User: What is the target, and where does the binder sit on it?

Target: LGYVKVSMDGVPYLRKMDLGSSQGYDDLAFALDKLFGFRGIGVALKDGDNCEYVTIYEDKDGDWMLAGDVPWGMFLESCKRLRIMKRSD

Starting nanobody: QVQLQESGGGVVGPGGSLRLACAFSGRIPIRERFAWFRQTPGEERDFVAAIYRIISPASYGDFVEGRFTITRDNAKNTVNLQMNFLKPEDTADYYCAAKLFPSSRREYDYWGQGTQVTVSS

Predicted complex (target, then binder):
Amino acid sequence: LGYVKVSMDGVPYLRKMDLGSSQGYDDLAFALDKLFGFRGIGVALKDGDNCEYVTIYEDKDGDWMLAGDVPWGMFLESCKRLRIMKRSD
Amino acid sequence: QVQLQESGGGVVGPGGSLRLACAFSGRIPIRERFAWFRQTPGEERDFVAAIYRIISPASYGDFVEGRFTITRDNAKNTVNLQMNFLKPEDTADYYCAAKLFPSSRREYDYWGQGTQVTVSS
């Protein structure tokens, strides 16, 4: 597994992270918080009901999916890039 | 429990358009994903399109080729499928489905009864 690009809406820079260093969605949540200054991204990944942002990913078929919506192994195999986006509901 | 009801099916000539609607009711988690599938007799259901309740990017099956658009109206509890440039091959029963459970994109927990789309000469 290589590094994936990570973007956040409203932030003018991209980050990269090694998904292989994470052991599941809990680890991913902490890593994302670290990359973007601990802005509550980890809480949004686990519980998006009360958070302004959600984490989505583009899979190998070009489909956008909510992170956490599939088992971790499937996510690892299919994730091309991550986006922390504002909700649009 | 979630209930789904499709409408908008009918008969149309090739190149025509139809707009399908799926009304849903019941207790719906905020992260729910909605989808349209279609099925011809003797075949398995084909994925048409999907959209989440809380984000704007949508997904489409390869055969759609830019001809269909899925949209949602969260205030009205509906998901719509605009179908343009219809072909005889698009003739099928179209089903609305809802996924409450993280799984493959083809595993859906609730299904409507379907609405028939017929594209005839």

Reply: It is the PB1 domain of the Arabidopsis thaliana auxin-responsive protein IAA19. Every structure and change in binding described here is predicted, and none is measured. Numbering is sequential along each chain, with no antibody scheme.

The site spans target strands bearing hydrophobic Val54, Ile56, Trp64, Met65, Leu66 and Met85. Around them lie acidic Asp49, Asp63 and Asp69, and a loop containing Arg87, Ser88 and Asp89.

User: For the first step, does Y52R improve binding to the target?

Reply: No, it is predicted to make binding worse. Binder Tyr52, in CDR2, rests against target Met65 and Leu66 and hydrogen-bonds to Asp69 and the Leu66 backbone. The arginine variant has no reliable placement. A flexible, charged chain is probably a poor substitute for a ring that both packs and positions a hydroxyl.

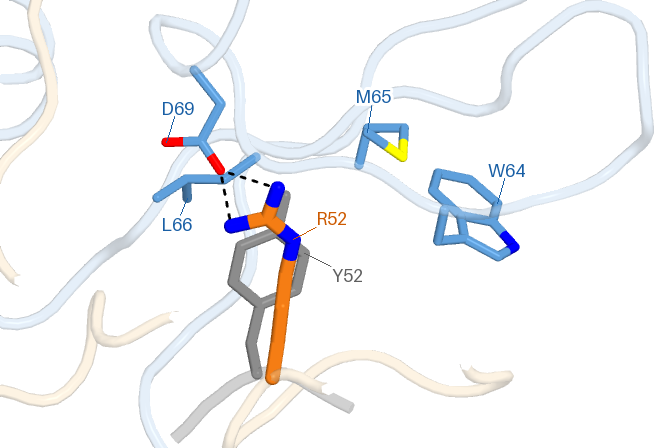
Y52R (old side chain gray, new one orange) beside target Trp64, Met65, Leu66 and Asp69 (blue). Here and below, any dashes link polar atoms that lie close in one sampled model; the discussion ignores those that don't recur across predictions.

User: After I54H+S59R, how well does this binder bind?

Reply: Probably less well than the starting design. In CDR2, Ile54 lies against target Leu66 and Asp89 while its backbone hydrogen-bonds to Ser88, and Ser59 touches target Asp63. The variant's position is uncertain. Histidine may suit the leucine poorly, or arginine may be too large, but this step cannot separate them.

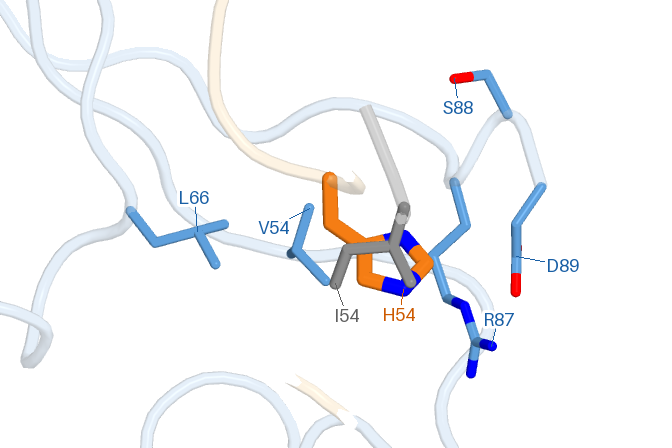
I54H laid onto the earlier pose, near target Val54, Leu66, Arg87, Ser88 and Asp89.

User: Is the R31I+P102K variant a stronger or weaker binder than the running best?

Reply: Weaker, by prediction. Arg31, in CDR1, lies along target Leu66 and hydrogen-bonds to the Ala67 backbone, while Pro102, in CDR3, only grazes target Asp69 and Val70. No dependable pose emerges. Isoleucine cannot make that side-chain bond, and losing proline may loosen the loop, so either could be responsible.

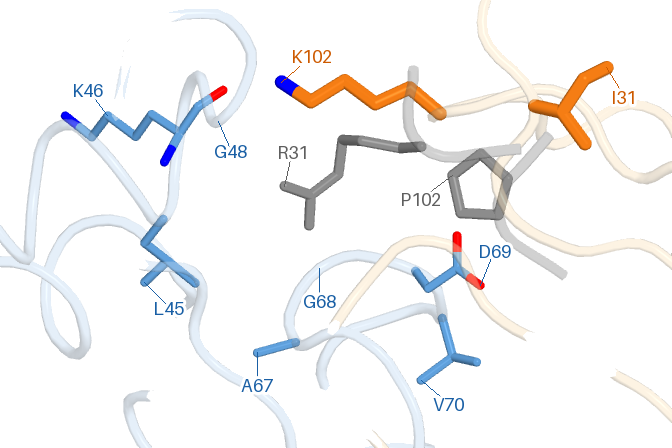
R31I+P102K laid onto the earlier pose, near target Gly48, Ala67, Asp69 and Val70.

User: Is S103A+E107D deleterious to binding of the target?

Reply: No, it is predicted to be advantageous, and the pair enters the running best. Both mutations are in CDR3. Ser103 only brushes target Val70 and Pro71, whereas Ala103 settles against target Met74, a reasonable partner for a methyl group. Binder Arg105 also gains packing against target Asp63. Neither Glu107 nor Asp107 makes lasting target contact, but an indirect effect is possible, so alanine cannot take sole credit.

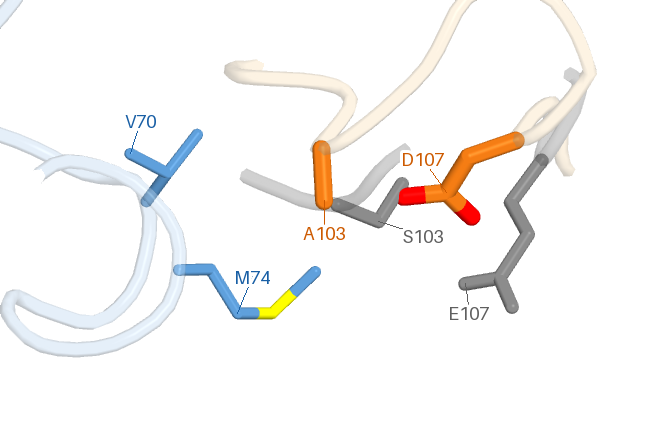
S103A+E107D with the old binder laid onto the new pose, near target Val70 and Met74.

User: Does F101S strengthen how the binder holds onto the target?

Reply: Yes, the model has it strengthening binding, so it is kept. Phe101, in CDR3, merely leans on target Asp69. Ser101 keeps that contact and adds a hydrogen bond, and a carboxylate plausibly prefers a donor to a nonpolar ring. Elsewhere, binder Ile54 gains contact with target Arg87, while Arg105 gives up its extra packing on Asp63.

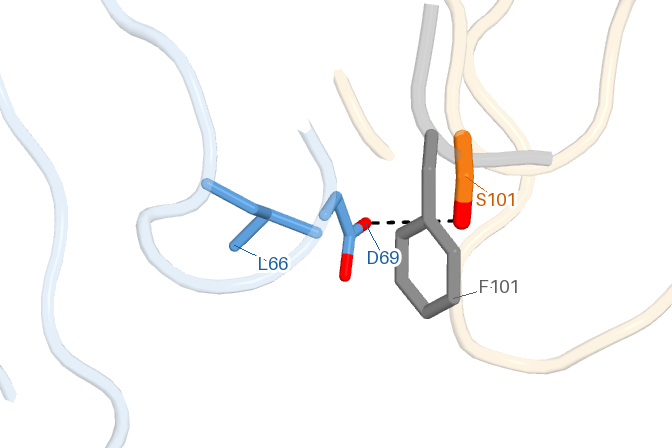
F101S beside target Leu66 and Asp69.

User: Verdict on I54H alone?

Reply: Strongly detrimental in the prediction. Binder Ile54 now nestles among target Leu66, Arg87 and Asp89, with its backbone bonded to Ser88. Histidine leaves the binder without a convincing pose, this time with no second mutation to blame. A flat, polar ring probably fits badly where a branched hydrocarbon sits.

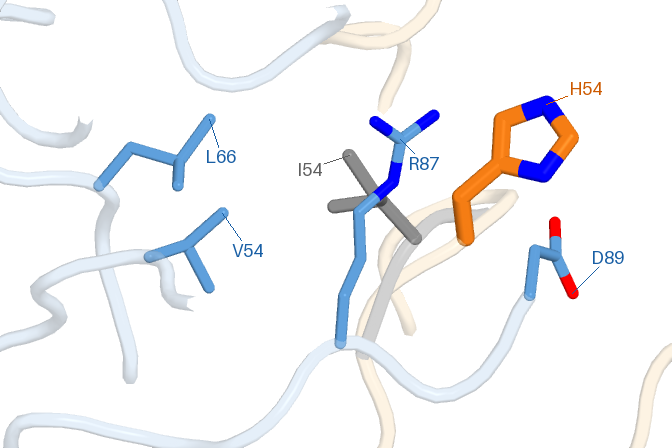
I54H beside target Val54, Leu66, Arg87 and Asp89.

User: Does R33V improve binding?

Reply: No, predicted binding is much worse. Arg33, in CDR1, hydrogen-bonds to the backbone of target Trp64, and the valine variant cannot be placed reliably. Valine has neither the reach nor the donor groups for that bond, and it removes a positive charge near target Asp63.

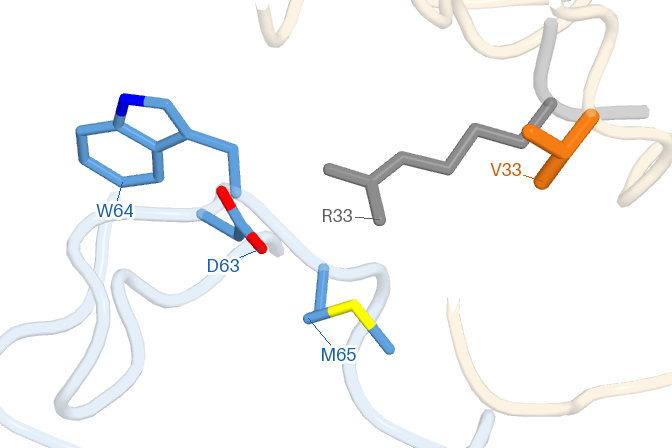
R33V beside target Asp63, Trp64 and Met65.

User: How well does the binder bind after S101H?

Reply: Probably about as well as before, so the running best keeps serine. Like Ser101, His101 touches target Asp69 and hydrogen-bonds to it. Since a ring is tolerated here, the earlier gain over phenylalanine seems to reflect hydrogen bonding more than smaller size.

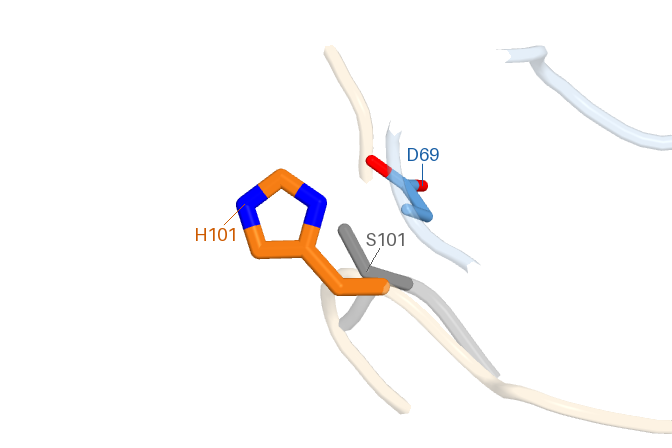
S101H beside target Asp69.

User: Is the R31Y variant stronger or weaker than the running best?

Reply: It is predicted to be far weaker. In the running best, binder Arg31 lies against target Asp49 and Leu66 and forms a salt bridge with Asp69. With tyrosine, the binding arrangement is unresolved. The likely cost is the positive charge in an acidic neighborhood, which the earlier isoleucine also lacks.

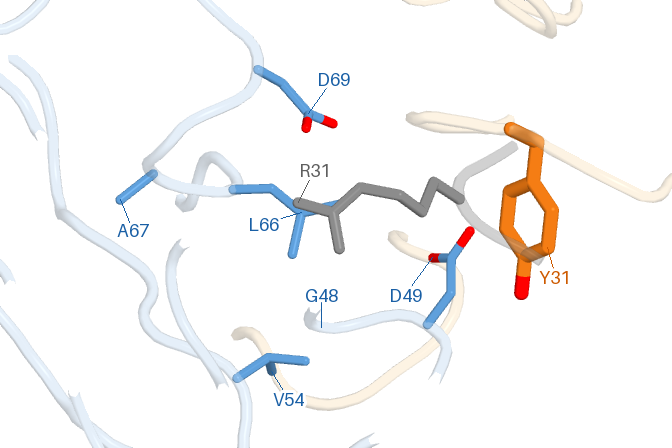
R31Y laid onto the earlier pose, near target Asp49, Leu66, Ala67 and Asp69.

User: Is S101G+R105L deleterious?

Reply: Yes, severely so in the model. Gly101 loses serine's hydrogen bond and hardly reaches target Asp69. Leu105 rests on target Met65 but gives up arginine's salt bridge with Asp63 and hydrogen bond to the Asp61 backbone.

Other contacts shift too. Binder Tyr52 gains a bond to Asp69, and Ser59 trades its bond to the Trp64 backbone for one to Asp63, while Arg31 loses its salt bridge and Ile54 its contact with Arg87. The new contacts apparently cannot repay the losses, though each mutation's share is unknown.

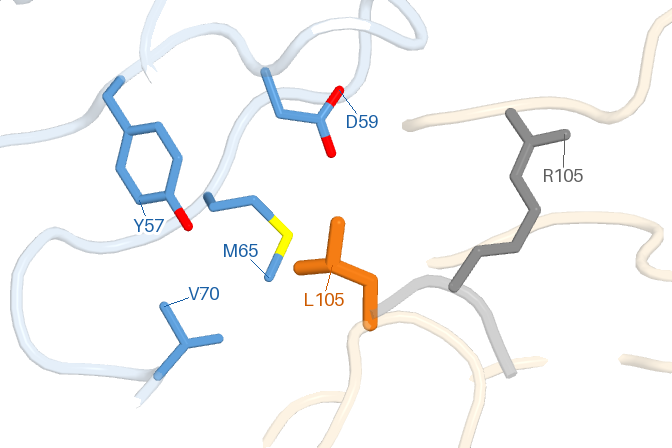
R105L with the old binder laid onto the new pose, near target Tyr57, Asp59, Met65 and Val70.

User: Does R33G strengthen the binder's hold?

Reply: No, binding is expected to get much weaker. Glycine removes the side chain that bonds to the target's Trp64 backbone, and no trustworthy pose remains. Valine and glycine differ greatly in shape yet fare alike, which points to the loss of arginine itself as the cause.

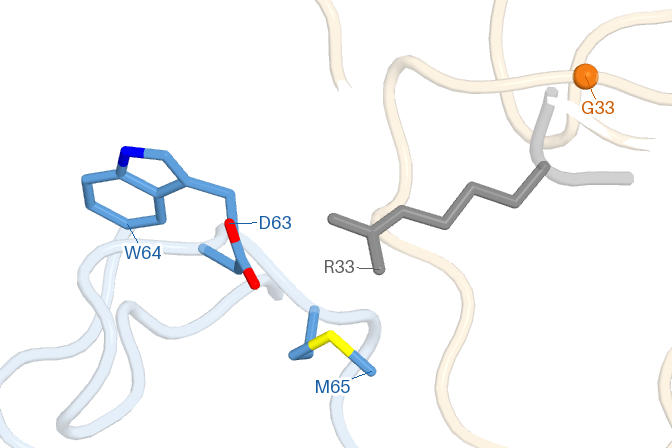
R33G beside target Asp63, Trp64 and Met65.

User: Verdict on Y52F?

Reply: Highly detrimental, as computed. Phe52 still lies against target Met65 and Leu66 and adds Trp64, and binder Arg33 gains a salt bridge with Asp63. However, the hydrogen bond to the Leu66 backbone disappears with the hydroxyl, and binder Ile54 loses contact with Leu66 and Arg87. The hydroxyl seems to help seat CDR2 in a way that ring packing alone cannot.

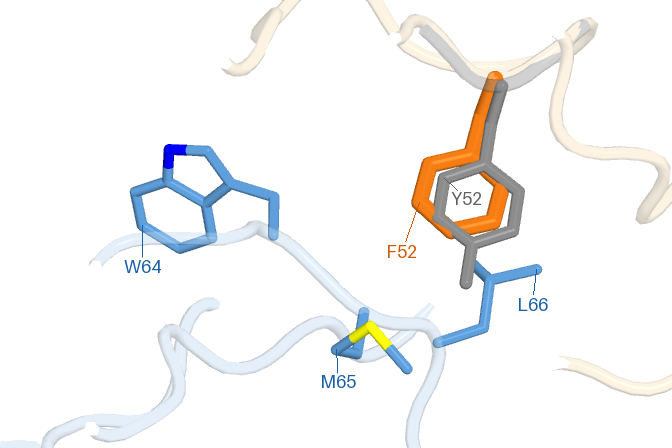
Y52F beside target Trp64, Met65 and Leu66.

User: Does Y52F+S59Q improve binding?

Reply: No, the prediction is far worse than for the running best. Besides removing the Tyr52 hydroxyl, this changes binder Ser59, which touches target Asp63 and hydrogen-bonds to the Trp64 backbone. The resulting pose is too uncertain to interpret. Y52F is already costly alone, so this says little about glutamine.

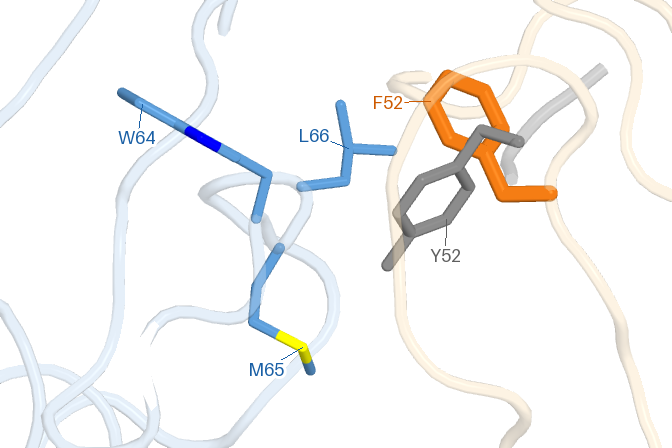
Y52F, from the double mutant, beside target Trp64, Met65 and Leu66.

User: After F34L+I54D, how well does it bind?

Reply: Probably far less well than before. Phe34, next to binder Arg33, has no persistent target contact, whereas Ile54 sits against target Leu66, Arg87 and Asp89. The variant finds no credible placement. Aspartate would put negative charge beside a leucine and another aspartate, a plausible penalty, but F34L could also disturb the nanobody's own packing.

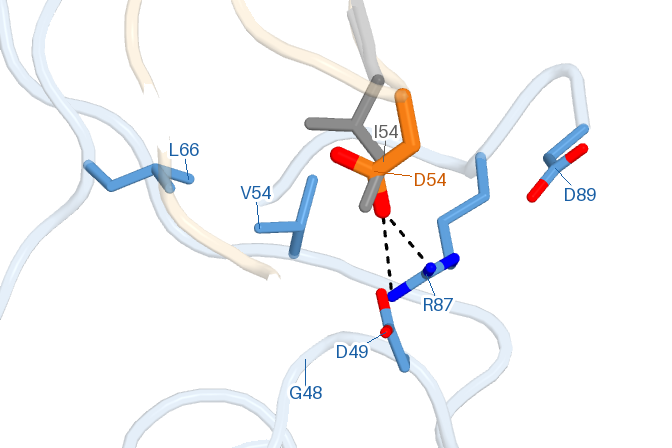
I54D, from the double mutant, beside target Asp49, Val54, Leu66, Arg87 and Asp89.

User: Is the I55V variant stronger or weaker than the running best?

Reply: Stronger, according to the prediction, and it is carried forward. Ile55, in CDR2, contacts target Ile56, Leu66 and Met85, while Val55 contacts target Val54 and Met85. Binder Pro57 now reaches target Ile56, binder Ile54 exchanges Asp89 for target Val54, and binder Ile30 picks up Asp89. Trimming one carbon may let the whole loop settle better into the hydrophobic patch.

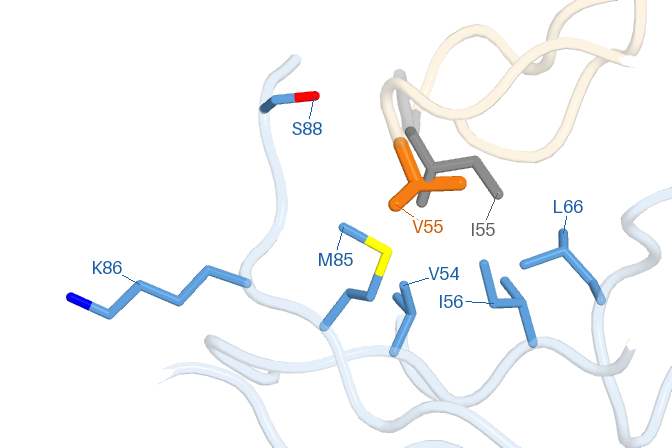
I55V beside target Val54, Ile56, Leu66 and Met85.

User: Is R31P+S104D deleterious?

Reply: Yes, it is predicted to be very damaging. Binder Arg31 contacts target Leu66 and pairs with Asp69, while Ser104, in CDR3, just skims target Met65. The variant has no well-defined pose. Proline removes the salt bridge and constrains the backbone, and aspartate adds negative charge facing an acidic surface. Either could hurt, though the result agrees with the other Arg31 replacements.

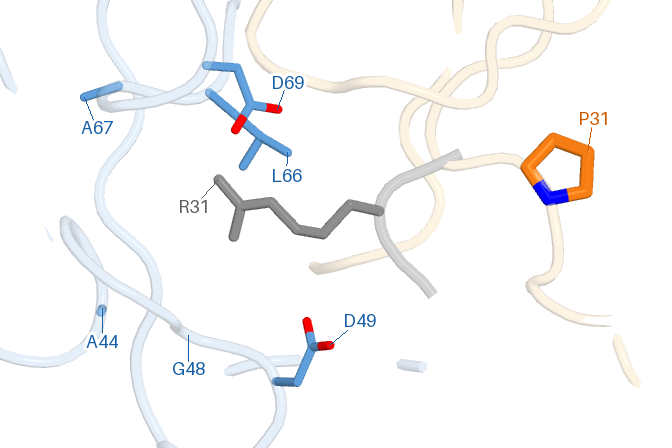
R31P laid onto the earlier pose, near target Asp49, Leu66, Ala67 and Asp69.

User: Which design is best overall?

Reply: The one carrying I55V+F101S+S103A+E107D. It is predicted to bind far better than the starting nanobody, and its interface is modelled with confidence.

Final sequence: QVQLQESGGGVVGPGGSLRLACAFSGRIPIRERFAWFRQTPGEERDFVAAIYRIVSPASYGDFVEGRFTITRDNAKNTVNLQMNFLKPEDTADYYCAAKLSPASRRDYDYWGQGTQVTVSS

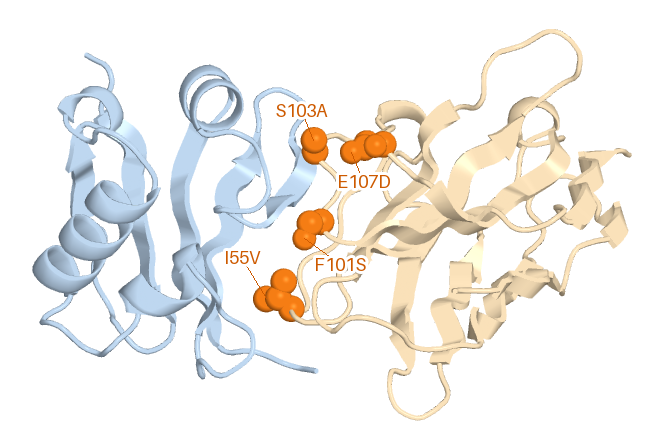
The final complex, with the target pale blue, the binder pale orange and side chains that differ from the start as orange spheres.

User: What does this target want from a binder?

Reply: The predictions favor hydrophobic packing on the strands, surrounded by hydrogen bonds and positive charge. Binder Ile54, Val55 and Pro57 cover the patch formed by target Val54, Ile56, Trp64, Leu66 and Met85, with valine preferred to isoleucine at 55. Tyr52 supplies both a ring against target Met65 and Leu66 and a hydroxyl for the Leu66 backbone.

At the edges, they favor arginine at binder position 31 for target Asp69, arginine at 33 for the Trp64 backbone, and a hydrogen-bonding side chain such as serine or histidine at 101, also for Asp69. Arg105 pairs with target Asp63 and Ala103 accompanies a gain, though neither position is tested alone. Binder Ser59 bonds to the Trp64 backbone, while the CDR2 backbone and framework Arg72 hold target Ser88.

The predictions argue against removing the arginines at 31 and 33, losing the Tyr52 hydroxyl, or placing histidine, and probably aspartate, at binder position 54.